# Fitting a helical minibinder to a GIY-YIG domain-containing protein

A surface that mixes charged side chains with exposed nonpolar ones poses an awkward chemical problem. A binder has to cover the greasy patches while offering a partner to the polar groups it pulls away from water. The site considered here, on a GIY-YIG domain-containing protein, presented that mixture to a three-helix minibinder of 94 residues.

All structures and outcomes below are a model's predictions, plausible but never checked by experiment.

Target sequence: MAKTQYHIYVIELRKKVFTENAKFRAANPQFNGVLECLYVGMTSKTPKERFLQHKTGYRNAKGYKLSSNIVEKYGSYLRPSLYNHIKPLATRAEALKMEKALALQLRKKRYAVWFN

Starting binder sequence: GDEEEEADEEEFDAKLEAMAAKGELTPEQKREALRIVLAYLRRRERRLKRKLRRARRRHRRNPSEETAQAVEAARLNLILQRDAIEDVERMLAQ

A model of the two together, with the target as the first chain:
């Protein structure tokens, strides 16, 4: 039986997201314009498959949108060096905790970060 | 390969994080940071061009939905890369 693994990943966002999206800007008062704007997520797929889902506005068979509007509109490319050190996680709950921890760590370095 | 790409990104990350740790940058320092970004993005673009050529070659040799999808993904990645480069070039032109 296959075991589900959860991968943490980071996508770079076009910097214009900071000027165009008020909620993104409000979530990132630490941003000083030097580093990048990022999206941190988790997935049971590969990061490459998940990035493509975001860019295409993926909806499941029931029509529910499982993609991020911010990544669909502003996503540029994956940043593997920011997440490759994180081993896959066994549970969704662990992945959600790690997603938040990484996002907050990157904000401390003064990246602007979005996550759910 | 992928090891070379990861090493380039790590070098890029280290350079920018060191500059960001200084706090507020002068306009000249911000331009220098953007030049570092642009150099990295252009190296990445060259790699994506090679990946697209390889995907097209694989599809010609083995036409299938899977290899066609790989070509489309590689084309999208290159378009998005060029968009990112244009953003930085516009910022440097100001």
């Amino acid at each position: 039986m296959a075991k589900t693994q959860y991968h943490i990943y980071v996508i770079e966002l076009r910097k214009k997201v900071f000027t165009e999206n008020a909620k993104f800007r409000a979530a990132n008062p630490q941003f000083n314009g030097v580093l990048e704007c990022l999206y941190v997520g988790m997935t049971s797929k590969t990061p490459k498959e998940r990035f493509l889902q975001h860019k295409t506005g993926y909806r499941n068979a029931k029509g529910y949108k499982l993609s991020s509007n911010i990544v669909e509109k502003y996503g540029s490319y994956l940043r593997p060096s920011l997440y490759n050190h994180i081993k896959p996680l066994a549970t969704r709950a662990e992945a959600l905790k790690m997603e938040k921890a990484l996002a907050l760590q990157l904000r401390k370095k003064r990246y602007a970060v979005w996550f759910n | 390969g992928d090891e070379e790409e990861e090493a380039d990104e790590e070098e890029f990350d280290a350079k920018l994080e060191a500059m960001a740790a200084k706090g507020e940058l002068t306009p000249e320092q911000k331009r220098e940071a953007l030049r570092i970004v642009l150099a990295y993005l252009r190296r990445r673009e060259r790699r994506l061009k090679r990946k697209l050529r390889r995907a097209r070659r694989r599809h010609r040799r083995n036409p299938s939905e899977e290899t066609a999808q790989a070509v489309e993904a590689a084309r999208l990645n290159l378009i998005l890369q060029r968009d990112a480069i244009e953003d930085v070039e516009r910022m440097l032109a100001q």

Each variant carried one binder substitution and was compared with the current lead, meaning the best design up to that point.

## p.Asp83Glu

Binder Asp83, in helix 3, only grazed the target's Arg14. With glutamate there, predicted affinity was higher than that of the starting design. Glu83 formed a salt bridge with Arg14, probably because the extra methylene brought its carboxylate within reach. This variant became the current lead.

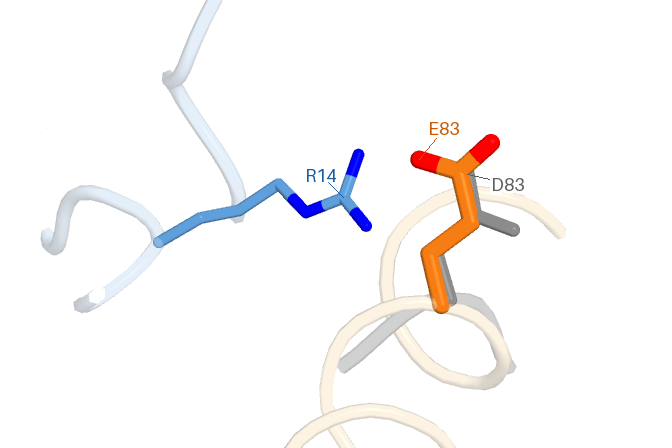
Close-up of p.Asp83Glu, with the old side chain in gray, the new one in orange and target Arg14 in blue. Each close-up shows one of several predicted models, with close polar atoms joined by dashes; the text counts only contacts that most of the models share.

## p.Asp87Met

One turn along, binder Asp87 also made a salt bridge with target Arg14. Placing methionine there sent modelled binding far below that of the current lead. No reliable pose emerged, but losing the charge pair is a likely cause. Asp87 stayed.

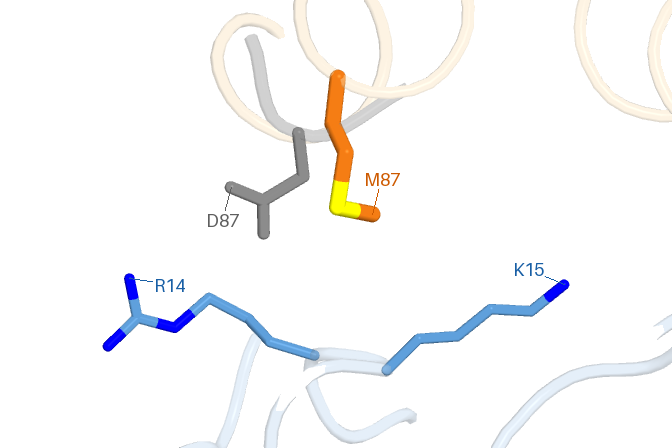
The p.Asp87Met substitution with target Arg14 and Lys15.

## p.Glu6Leu

In helix 1, binder Glu6 was hydrogen-bonded to target Asn84. The prediction for p.Glu6Leu was a large rise in binding. Leu6 settled against target Pro80, Ser81 and Asn84, while binder Glu9 gave up its contact with Pro80. A proline ring offers a nonpolar surface, and covering it with leucine was plausibly worth more than the hydrogen bond. The current lead now carried Leu6 and Glu83.

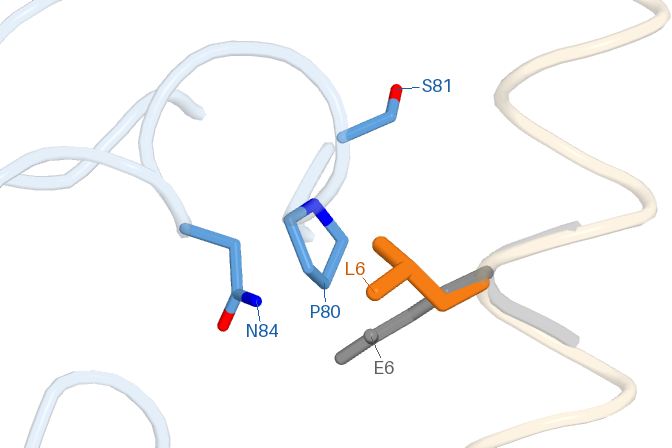
The p.Glu6Leu substitution with target Pro80, Ser81 and Asn84.

## p.Leu80Gln

Binder Leu80, in helix 3, rested on target Phe51, Lys55 and Ser76. For predicted binding, p.Leu80Gln was harmful. Glutamine kept the latter two neighbours and hydrogen-bonded to the Ser76 backbone, but lost Phe51. A polar amide seemed a poor exchange for leucine's fit beside an aromatic ring, and Leu80 was retained.

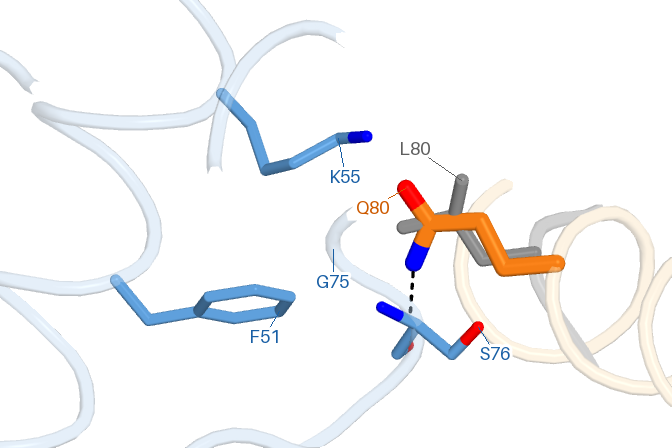
The p.Leu80Gln substitution with target Phe51, Lys55, Gly75 and Ser76.

## p.Glu9Ile

Binder Glu9, in helix 1, lay against target Arg79 and Ser81, forming a salt bridge with the arginine and hydrogen bonds with the serine's backbone and side chain. The p.Glu9Ile variant's computed affinity was much lower than the current lead's. Isoleucine still touched Arg79 but could supply none of those polar bonds, which probably explains the drop. Elsewhere, binder Tyr40 met target Tyr77, and binder Leu6 lost target Asn84. Glu9 stayed.

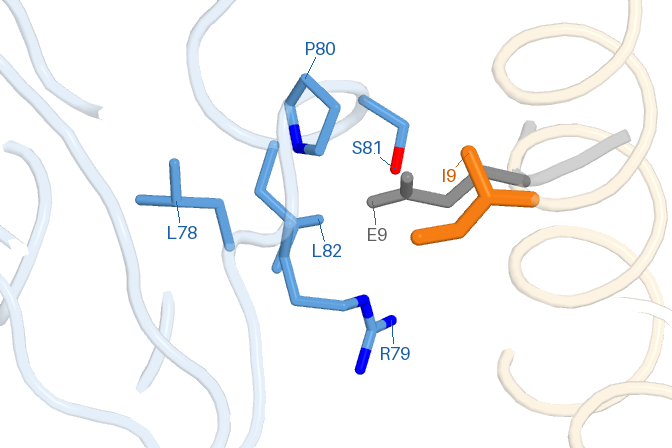
The p.Glu9Ile substitution beside target Leu78 through Leu82.

## p.Glu9Tyr

This substitution exchanged binder Glu9, the partner of target Arg79 and Ser81, for an aromatic residue. With tyrosine on the binder, predicted binding fell steeply. The complex could not be placed with confidence, though a bulky neutral ring would be an unlikely stand-in for a carboxylate. The variant was set aside.

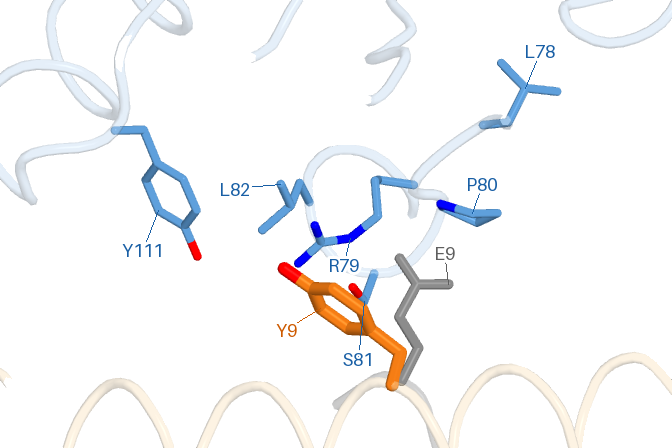
The p.Glu9Tyr variant laid onto the earlier design's pose, with target Leu78 through Leu82 and Tyr111.

## p.Glu17Lys

Binder Glu17, in helix 1, paired with target Lys109, hydrogen-bonded to target Tyr111, and leaned on that ring and target Leu35. The call for p.Glu17Lys was a large loss of predicted binding. The pose was uncertain, but reversing the charge presumably turned attraction to Lys109 into repulsion. Glu17 was kept.

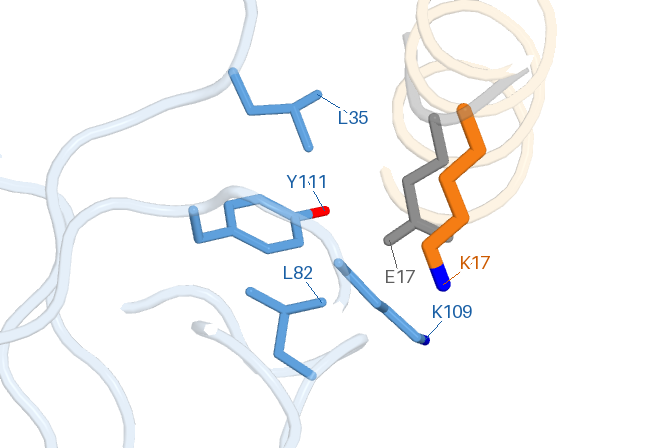
The p.Glu17Lys variant laid onto the earlier design's pose, with target Leu35, Leu82, Lys109 and Tyr111.

## p.Phe12Asp

The ring of binder Phe12, in helix 1, lay against target Glu36 and Arg79. In the model, p.Phe12Asp was very damaging to binding. Asp12 found no lasting contact, and binder Glu9 lost its salt bridge to Arg79. The phenyl ring may have helped hold that arginine in position. Phe12 remained.

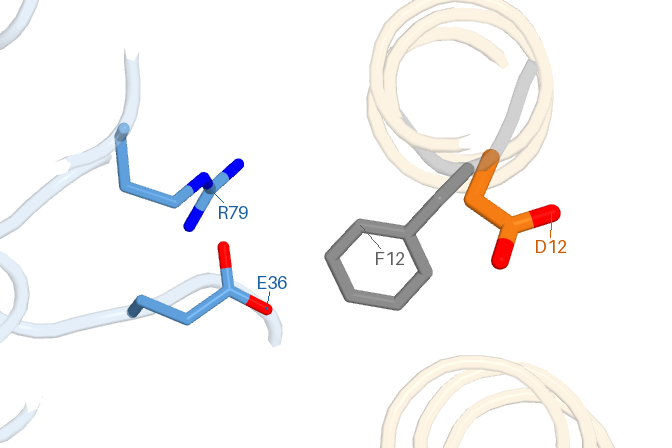
The p.Phe12Asp substitution with target Glu36 and Arg79.

## p.Arg44Leu

Binder Arg44, in helix 2, sat against target Tyr77. The leucine variant's expected affinity was far below the current lead's, and it yielded no trustworthy pose. Arginine's long reach and flat, cationic tip can suit an aromatic ring, and leucine may have failed for lack of them. Arg44 stayed.

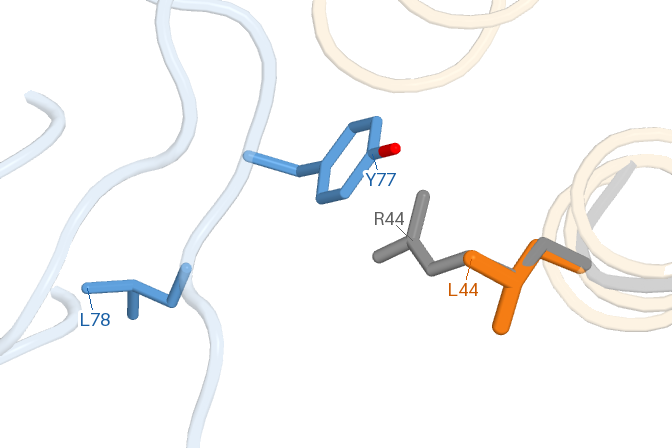
The p.Arg44Leu variant laid onto the earlier design's pose, with target Tyr77 and Leu78.

## p.Glu9His

Histidine next replaced binder Glu9, which bonded to target Arg79 and Ser81. Modelled binding went down relative to the current lead. His9 touched target Arg79, Pro80 and Ser81 without the salt bridge or hydrogen bonds, suggesting that contact alone was insufficient. Binder Asp2 gained a salt bridge to target Lys48 and binder Tyr40 reached target Tyr77, while binder Glu17 left target Leu35. The substitution was dropped.

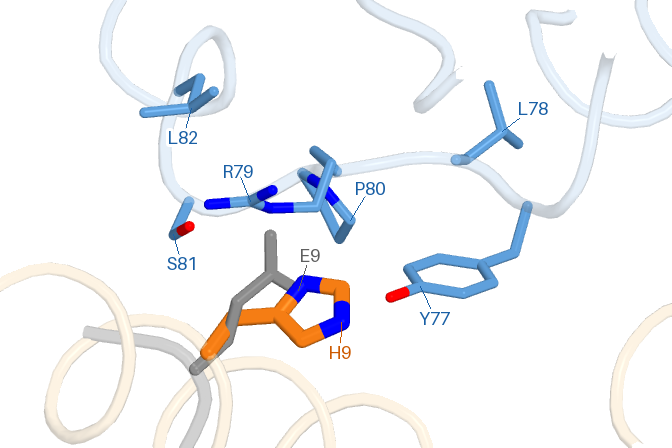
The p.Glu9His substitution beside target Tyr77 through Leu82.

## p.Leu80Tyr

Here tyrosine took the place of binder Leu80 against target Phe51, Lys55 and Ser76. The computed verdict was much weaker binding. Tyr80 touched the same residues, so the contacts do not explain the loss, although the larger, more polar side chain may have fitted less comfortably. Leu80 stayed.

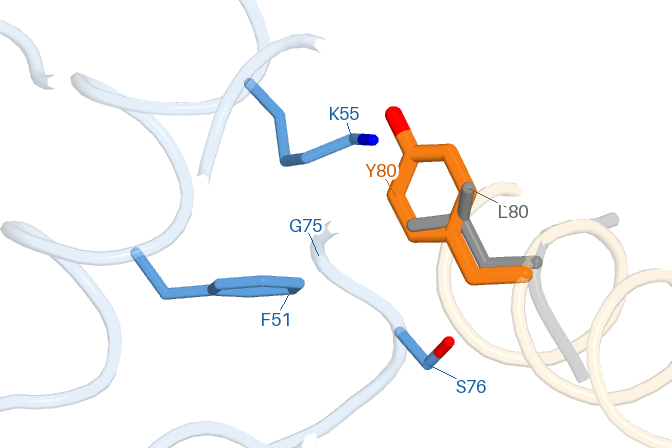
The p.Leu80Tyr substitution with target Phe51, Lys55, Gly75 and Ser76.

## p.Glu9Asp

This substitution shortened binder Glu9 while preserving the charge it presented to target Arg79 and Ser81. It was detrimental to predicted binding. Asp9 merely brushed both residues, implying that reach mattered as well as charge. Binder Asp13 also came near the like-charged target Glu36. At target Tyr77, binder Glu5 gained a hydrogen bond and binder Leu41 lost contact, while binder Leu34 met target Lys15. The current lead was unchanged.

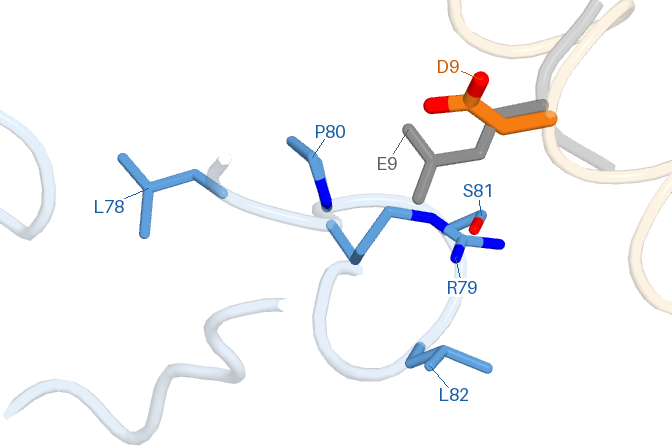
The p.Glu9Asp substitution beside target Leu78 through Leu82.

## p.Leu16Ile

In the current lead, binder Leu16 of helix 1 made only glancing contact with target Val34, Leu35 and Glu36. The isoleucine variant's predicted affinity was far lower. The binder adopted a different pose, with Ile16 on target Phe51 and Leu52. Branching next to the backbone may have disturbed the helix or its packing, but the original light contacts offer little explanation. Leu16 was retained.

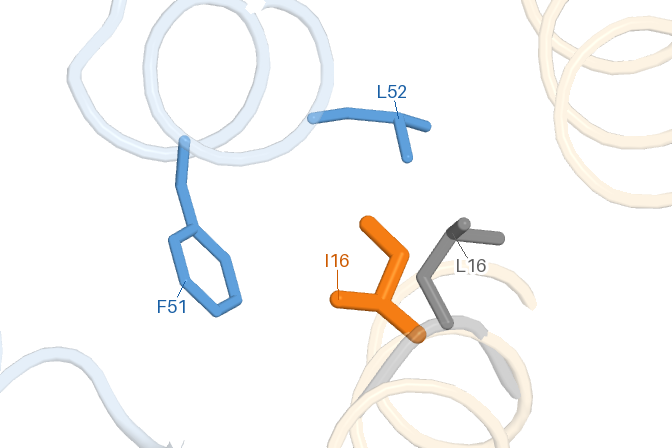
The p.Leu16Ile substitution, with the old binder laid onto the new pose beside target Phe51 and Leu52.

## p.Phe12Trp

Binder Phe12, resting on target Glu36 and Arg79, was next given a larger ring. With tryptophan there, computed binding was sharply down. Trp12 kept both neighbours, though binder Leu6 lost target Asn84. That small change hardly accounts for the result, but together with the aspartate variant it suggests a preference for phenylalanine's size and shape. Phe12 stayed.

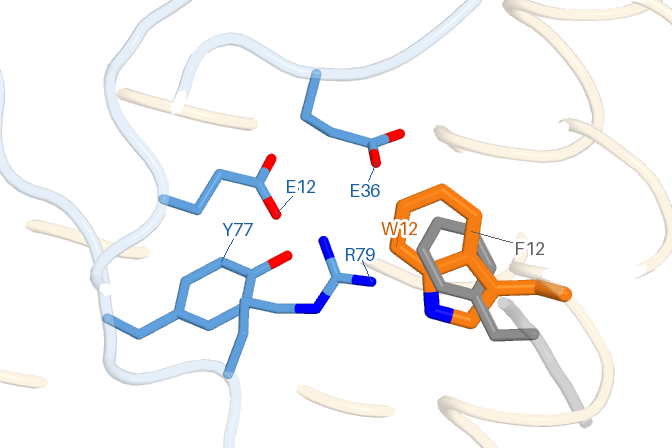
The p.Phe12Trp substitution with target Glu12, Glu36, Tyr77 and Arg79.

## p.Asp87Leu

Leucine replaced binder Asp87, a salt-bridge partner of target Arg14. The prediction was a large fall in binding, with no dependable pose to inspect. As with methionine, a nonpolar side chain probably could not make up for the missing negative charge. Asp87 was kept.

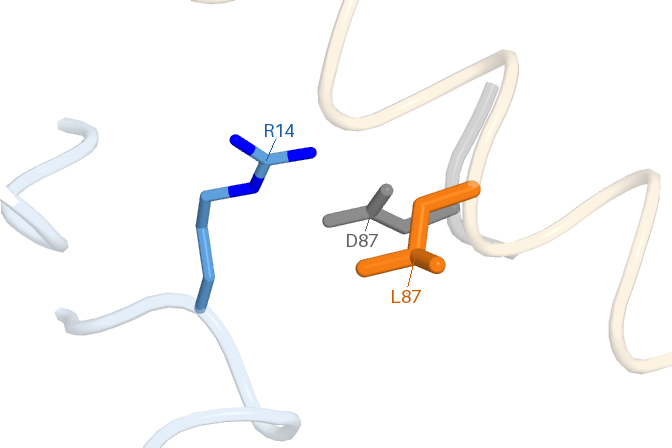
The p.Asp87Leu substitution with target Arg14.

## p.Val37Lys

Binder Val37, in helix 2, scarcely reached target Glu36. For modelled binding, p.Val37Lys was beneficial. Lys37 formed salt bridges with target Glu12 and Glu36. These apparently outweighed both its closeness to the positive target Arg79 and a lost contact between binder Ala20 and target Val34. Lys37 joined Leu6 and Glu83 in the current lead.

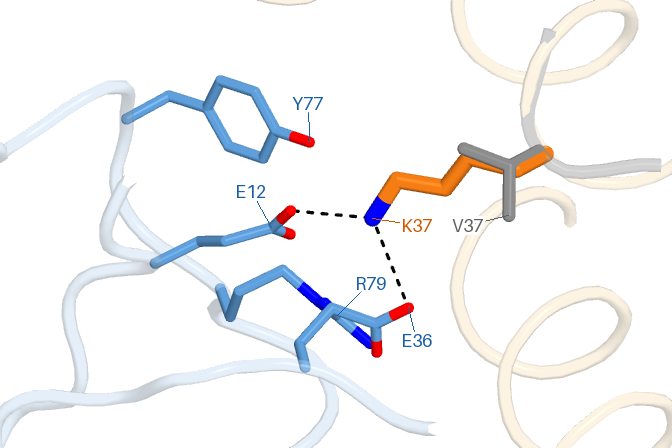
The p.Val37Lys substitution with target Glu12, Glu36, Tyr77 and Arg79.

## p.Glu9Tyr alongside Lys37

With Lys37 in the binder, Glu9 still bonded to target Arg79 and Ser81, and tyrosine was substituted again. Predicted affinity was lower than the current lead's. This time a pose was available, in which Tyr9 rested on target Pro80. The missing polar bonds were again the likely cost, and Glu9 stayed.

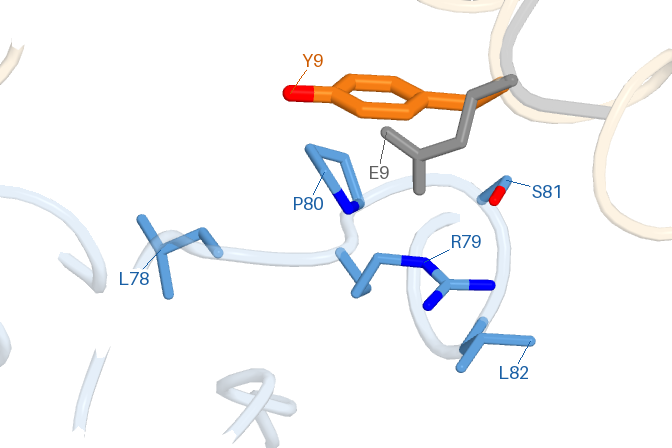
The p.Glu9Tyr substitution beside target Leu78 through Leu82.

## The resulting design

The best design combined p.Glu6Leu, p.Val37Lys and p.Asp83Glu. It ranked far above the start in predicted binding, and its interface was modelled with confidence.

Final binder sequence: GDEEELADEEEFDAKLEAMAAKGELTPEQKREALRIKLAYLRRRERRLKRKLRRARRRHRRNPSEETAQAVEAARLNLILQREAIEDVERMLAQ

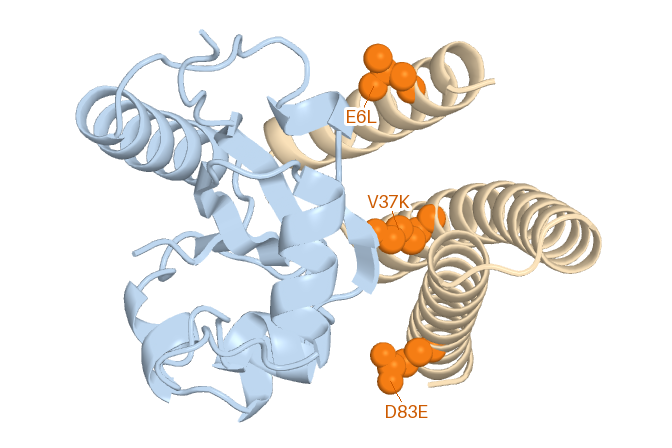
The whole final complex, with the target in pale blue, the binder in pale orange and side chains that differ from the start as orange spheres.

## What this target wants from a binder

The predictions favored complementary charges with enough reach. On the binder, that meant Glu9 and Asp13 at target Arg79 and Ser81, Glu17 at target Lys109 and Tyr111, and Glu83 and Asp87 at target Arg14. The target's acidic Glu12 and Glu36 were best met by a long, positive side chain at binder position 37.

Between those charges, the model preferred particular shapes: binder Leu6 over target Pro80, Phe12 against target Glu36 and Arg79, Arg44 on target Tyr77, and Leu80 beside target Phe51. Binder Leu16, Ala20 and Leu25 covered the target's Val34 and Leu35, although only position 16 of that group was varied.

The predictions argued against removing or reversing the paired acidic charges, shortening binder Glu9, or putting polar or larger residues at binder positions 12 and 80. Even swaps that looked conservative, such as leucine to isoleucine at binder position 16, could carry a large predicted cost.